# Mutating a minibinder against a peptidase C39 domain

The binder covered a surface of loops, strands and a few helical residues, where aromatic and small nonpolar side chains lay alongside acidic groups and accessible backbone. The target was a peptidase C39 domain-containing protein from an Anaerolineae bacterium, possibly just one domain of it. All structures and binding outcomes here are predictions from modeling, not measurements.

Target sequence: MPDLLLPVRHLHQTSEASCLAACARTVLTYADDSRSEKALMALLDVDPAFGAPASRLLRLSRWGYQVDYDSFSLPLLRASLVRNIPPIVLIKTGFLTYWTENAAHACVLVGLDETSAFVNDPWLSSGPQAISLVEFMAAWAEMDYLAAMIYRVS

Starting 63-residue binder: MSEKAKKALEEQKKLAKDWIKFGGSSEDLMKKLEEVVEKYNLSEEEIKEVWKALHPSFFGIKQ

The predicted pose of the binder on its target:
Amino acid sequence: MPDLLLPVRHLHQTSEASCLAACARTVLTYADDSRSEKALMALLDVDPAFGAPASRLLRLSRWGYQVDYDSFSLPLLRASLVRNIPPIVLIKTGFLTYWTENAAHACVLVGLDETSAFVNDPWLSSGPQAISLVEFMAAWAEMDYLAAMIYRVS
Amino acid sequence: MSEKAKKALEEQKKLAKDWIKFGGSSEDLMKKLEEVVEKYNLSEEEIKEVWKALHPSFFGIKQ
Repeated sequence: MPDLLLPVRHLHQTSEASCLAACARTVLTYADDSRSEKALMALLDVDPAFGAPASRLLRLSRWGYQVDYDSFSLPLLRASLVRNIPPIVLIKTGFLTYWTENAAHACVLVGLDETSAFVNDPWLSSGPQAISLVEFMAAWAEMDYLAAMIYRVS
Repeated sequence: MSEKAKKALEEQKKLAKDWIKFGGSSEDLMKKLEEVVEKYNLSEEEIKEVWKALHPSFFGIKQ
């Protein structure tokens, strides 16, 4: 059993370029703000050829969110989960046993224990997906430990 | 893939990662990617090979 596991509903991405939008939708839905993936794709200005840079998550400030987007550490990811804020993490999928391709990708981290990370990967039809912590750290390192923590300031 | 195409791909992967991290317009990104193609004088076939290998460096779209 994971030491930290947040009850985040899994949402499947609707297109190959929409992983960031699906992750943002997942996090907002967890914060009781139900928006469509299409609305998030529009906010992020998703390009069919390139997707969207993850820094465009900062546009969620237009909807009243604070976004902390940077390179993080595993203790900071753990701290975010303790605060009930599931981070969006950037990974390279080639280190993950359930992927066949090595692509830049976004997932929602929903749990951690000493051996595993648990993600809602919007590529999959269901979640959470367990990833060994060794594989997760390698995949995350390839994307410079980039993550986003999205929350309302109240 | 040729050695010059491999070097071009390495430079374009850095550009892709920087774009994902820091943002900017897709038009500015395309211009920078094209400048690398010109720098290495890539053939049409080399351009196609490099793009196919580069594309997974962006969120989402499979070839």

Initially, binder W19, L29, M30, L33, W51 and F58 gathered around target F50. The backbone of binder residues 20–24 hydrogen-bonded to target A54, S55, R56 and Y69. In the binder's C-terminal loop, F59 rested against target C19, A54, L90, A104 and H105. Each variant was made from, and compared with, the best design so far, called the baseline.

## 1. F58S/I61V

F58S/I61V was predicted to be strongly deleterious. In the binder's terminal loop, F58 had leaned on target F50 and I61 on target A17. Both replacements removed nonpolar surface, a plausible cause, but the variant could not be placed reliably and neither mutation was tested alone.

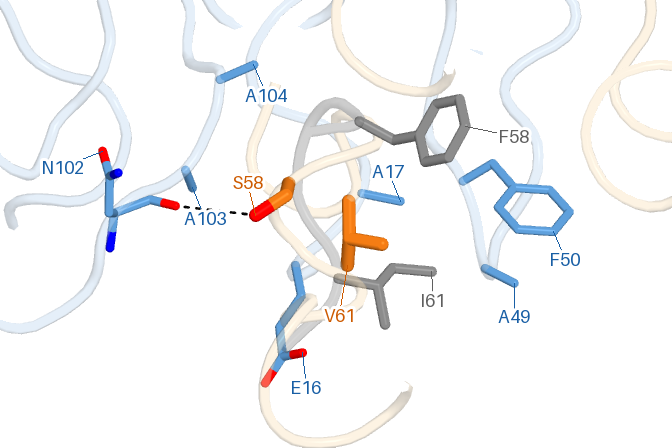
F58S/I61V, with old side chains in gray, new ones in orange and target residues, including A17 and F50, in blue. In every panel, a dashed line is a polar contact in that particular model; the description keeps to bonds found in a majority of the models.

## 2. F58V/F59V

Computed binding fell sharply with F58V/F59V. The two loop rings had reached different target patches: F58 met F50, while F59 met the group around C19 and H105. No dependable pose emerged. Valine is hydrophobic too, so the pair probably needed reach or shape that it could not supply.

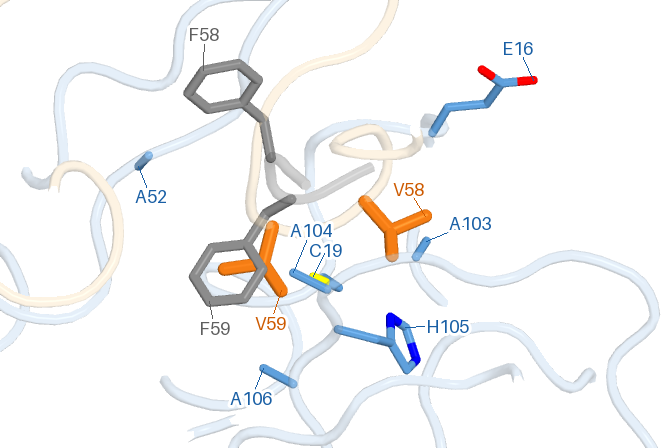
F58V/F59V beside target C19, A104 and H105.

## 3. L29N/W51L

L29N/W51L gave a poorer predicted binder. L29 in binder helix 2 and W51 in helix 3 had both flanked target F50. Making one polar and the other smaller may have loosened that enclosure or the helical bundle itself, though the new placement was too uncertain to tell.

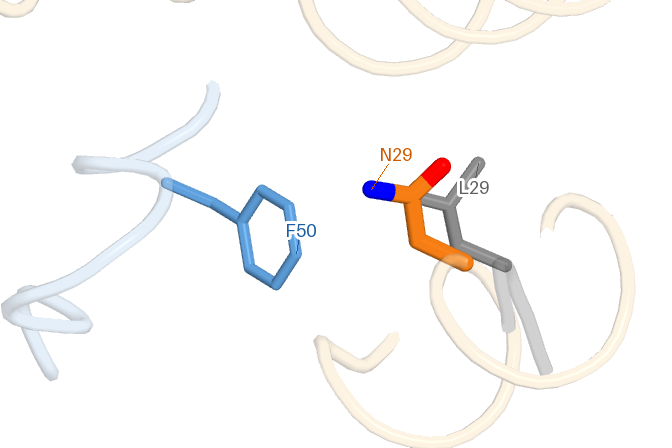
L29N with target F50.

## 4. I20L/G60V

The predicted effect of I20L/G60V was positive, and it became the baseline. In the binder's terminal loop, G60 had only grazed the target, whereas valine settled against target E16, A17 and F50. Neighboring I61 gained a backbone hydrogen bond with target E16 and contact with H105.

In helix 1, binder L20 kept the backbone bond to target A54 but lost isoleucine's contact with target M143, which binder F59 picked up. The hydrogen bond from binder S26 to target D47 disappeared. Filling space at position 60 is an appealing explanation, but the two mutations were not separated.

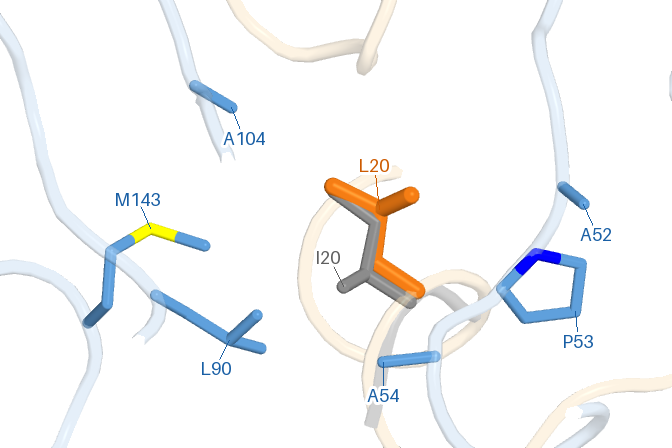
I20L near target A54, L90 and M143.

## 5. F58Y/F59N

F58Y/F59N was computed to be highly unfavorable. Binder F59 had occupied a largely nonpolar target patch including C19, L90 and M143, a poor chemical match for a small amide. Tyrosine also added a hydroxyl to the ring that had met target F50. Without a trustworthy pose, either could have been responsible.

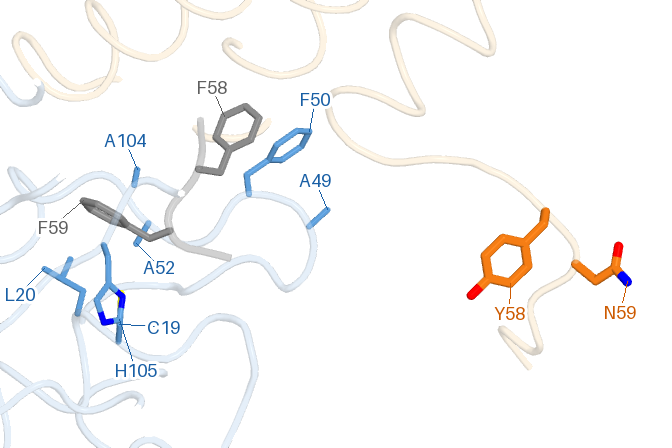
F58Y/F59N laid onto the baseline pose, with target C19, F50 and H105.

## 6. W19M/I61S

With W19M/I61S, computed binding went far down. W19 in binder helix 1 had covered target F50, A52 and P53, and loop residue I61 had by now settled against target W99, H105 and W123. The variant had no clear placement; losing a broad ring and a branched hydrophobe plausibly weakened both patches.

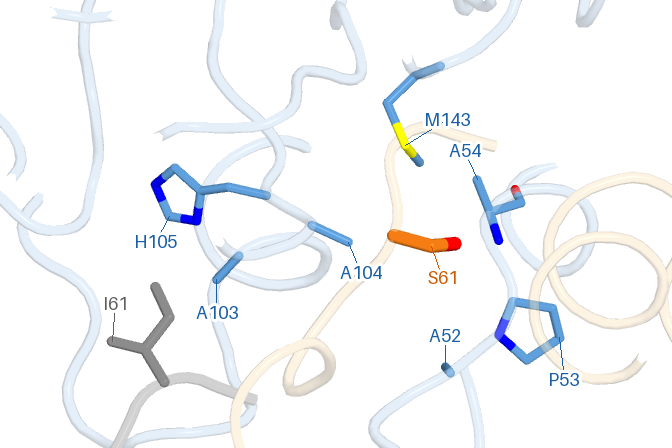
I61S superimposed on the baseline pose, with target P53, A104 and H105.

## 7. K21Y/F58M

K21Y/F58M was a much poorer predicted binder. In the baseline, helix 1 residue K21 only brushed target S55, Y69, D144 and L146, although its charge may have complemented D144. Methionine at 58 replaced the ring against target F50 with a flexible chain. The model offered no reliable arrangement to distinguish these effects.

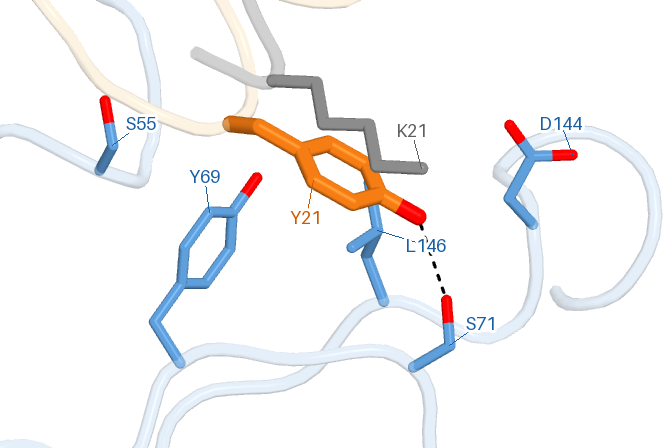
K21Y near target Y69, D144 and L146.

## 8. L20F

L20F was predicted to be deleterious. The larger helix 1 residue kept its backbone bond to target A54 and reached target L90, A104, H105 and M143. However, the pose shifted: binder P56 lost its backbone bond with target A104, binder F59 left target C19, and binder K17 switched its salt bridge from target D144 to E142. The new ring probably crowded a patch that F59 already used.

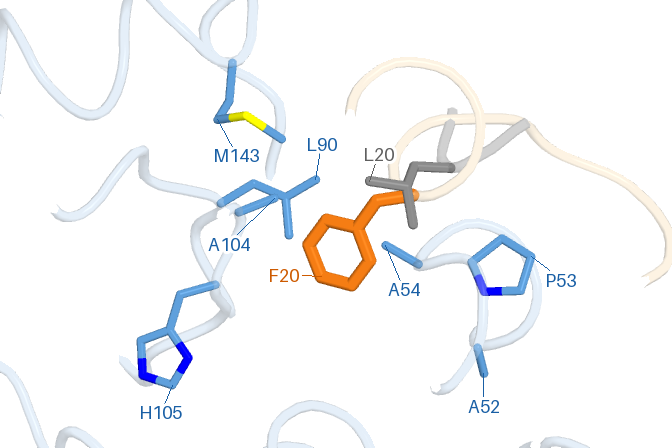
L20F among target A54, L90, H105 and M143.

## 9. V60I

V60I was predicted to be neutral and was not kept. The longer loop side chain retained target A17 and F50 while trading E16 for A49 and G51. Elsewhere, binder K21 and S26 gained polar links to target D144 and D47, respectively, and binder F59 lost target M143. Either branched side chain apparently fitted.

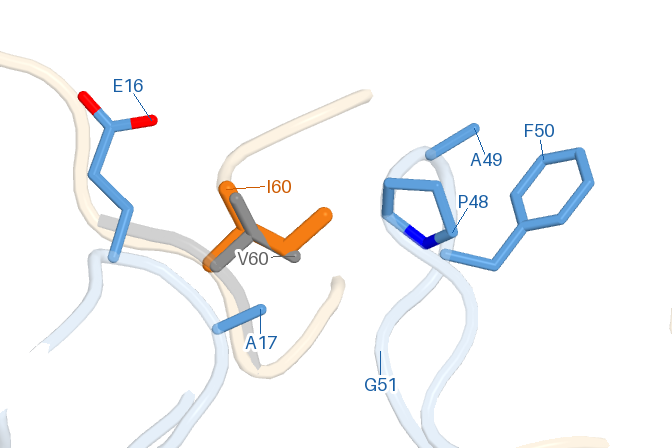
V60I alongside target E16, A17, A49 and F50.

## 10. M30D/S57A

Computed binding hardly moved with M30D/S57A, so the baseline stood. In binder helix 2, aspartate still lay against target F50; in helix 3, alanine skimmed target K92 and A104 as serine had. Binder K21 gained a salt bridge to target D144, while binder F59 lost target A54 and M143. Position 30 seemingly did not require a hydrophobe.

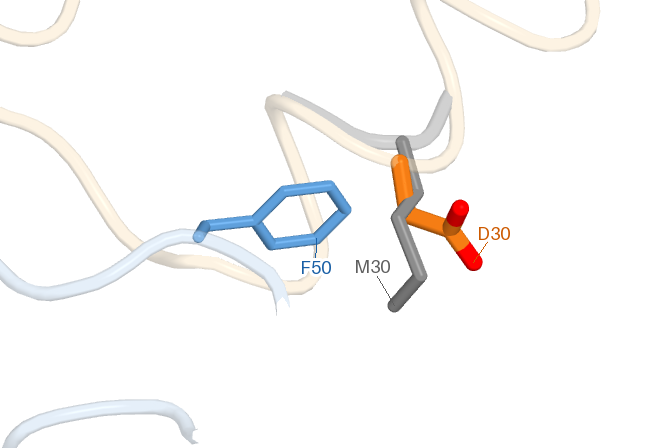
M30D next to target F50.

## 11. S26D/S57K

The predicted effect of S26D/S57K was strongly negative. S26 in binder helix 2 had sat against target D47, and binder S57 near target K92. Each mutation therefore risked bringing like charges together. Repulsion is a reasonable inference, although no convincing complex emerged to confirm it.

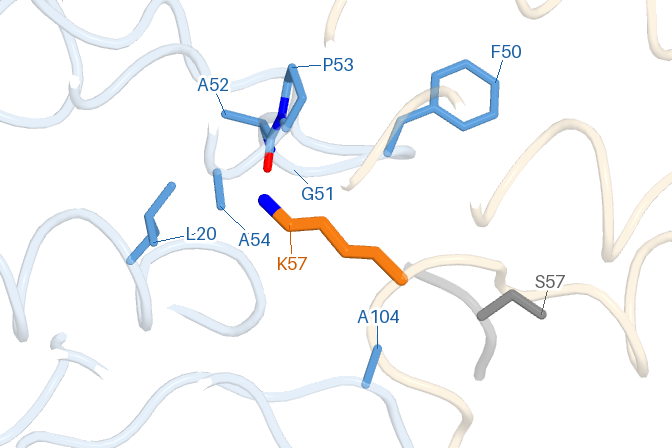
S57K overlaid on the baseline pose, with target F50, A52 and A104.

## 12. M30Q/H55Q

M30Q/H55Q was computed to be favorable, and both mutations were carried forward. Binder Q30 preserved methionine's contact with target F50. In helix 3, H55 had no stable partner in the baseline, and Q55 only just reached target A49. Binder K21 gained a salt bridge with target D144 and binder P56 met target N102, while binder F59 lost target M143. That bridge had also appeared in neutral variants, so the contacts did not clearly explain the gain.

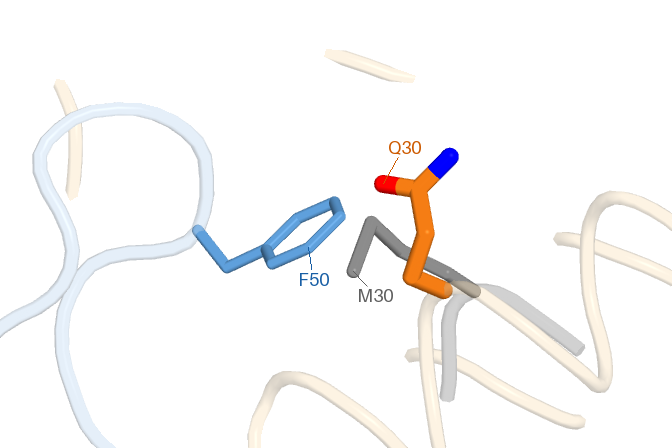
M30Q beside target F50.

## 13. F22N

Computed binding went up with F22N, which joined the baseline. This residue, at the end of binder helix 1, bonded to target S55 through its backbone both before and after. Farther away, binder F59 gained contact with target L20, and binder Q63 with target W123. Asparagine often suits helix ends and may have favored the turn, but the local contacts revealed no cause.

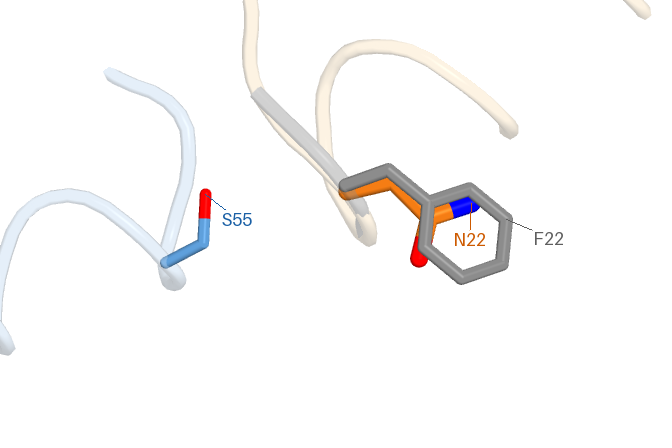
F22N with target S55.

## 14. K48E/S57H

K48E/S57H made a poorer predicted binder. Both sites were in binder helix 3, where position 48 had no lasting target contact with either side chain. S57 had lightly touched target A104, whereas H57 hydrogen-bonded to target K92. Binder P56 gained target A103, but binder F59 lost target A54, hinting at a disturbed terminal loop.

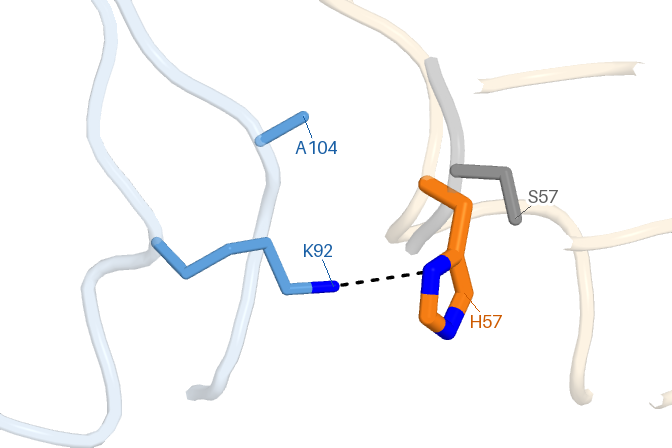
S57H near target K92 and A104.

## 15. V37A/S57H

V37A/S57H was computed to be unfavorable. Position 37 in binder helix 2 made no consistent target contact before or after, and H57 merely grazed target K92 and A104. Binder F59 exchanged target L20 for M143. The histidine shared with the previous variant was the likelier culprit.

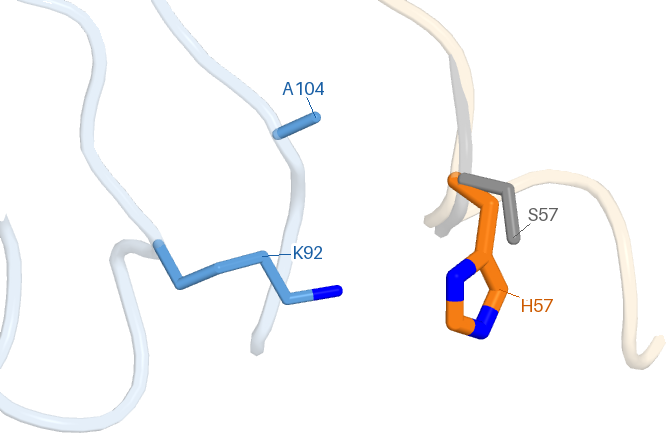
S57H shown with target K92 and A104.

## 16. S57H

S57H alone had a negative predicted effect, so histidine could account for the previous two results. It hydrogen-bonded to target K92, which serine had not, but binder G23 lost its backbone bond to target S55 and binder F59 again traded target L20 for M143. F59's contacts changed in all three histidine variants, suggesting that bulk at 57 unsettled the loop.

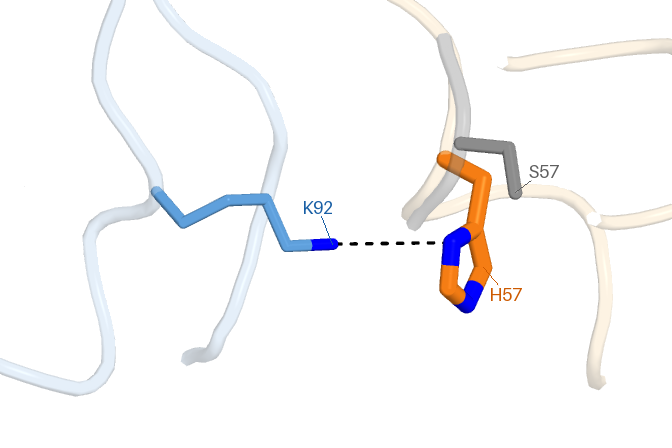
S57H beside target K92.

## What this target wants from a binder

The best design was variant 13, carrying I20L/F22N/M30Q/H55Q/G60V. Its predicted binding was far better than the starting design's, and its interface was modeled with confidence.

Final sequence: MSEKAKKALEEQKKLAKDWLKNGGSSEDLQKKLEEVVEKYNLSEEEIKEVWKALQPSFFVIKQ

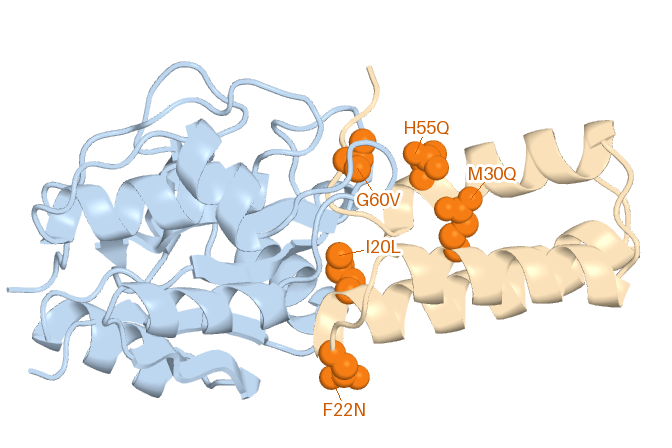
The final complex, with the target pale blue, the binder pale orange and side chains that differ from the start as orange spheres.

The predictions favored a hydrophobic enclosure for target F50, built from binder W19, L29, L33, W51 and F58, with polar residues tolerated at 30. In the terminal loop, they favored phenylalanine at 59 against target C19, L90 and H105, valine or isoleucine at 60, and isoleucine at 61 against target W99 and W123. Most of this evidence came from paired mutations, and L33 was never varied.

Binder residues 20–24 supplied backbone hydrogen bonds, with leucine preferred over phenylalanine at 20 and asparagine over phenylalanine at 22. The best design also retained the salt bridge from binder K17 to target D144, and backbone bonds from binder P56 and I61 to target A104 and E16, respectively.

The predictions argued against replacing the binder's phenylalanines at 58 and 59, shrinking its other hydrophobic anchors, putting histidine at 57 and, more tentatively, placing like charges near target D47 and K92. Added contacts at 20 and 57 brought no predicted benefit when existing ones were lost along the way.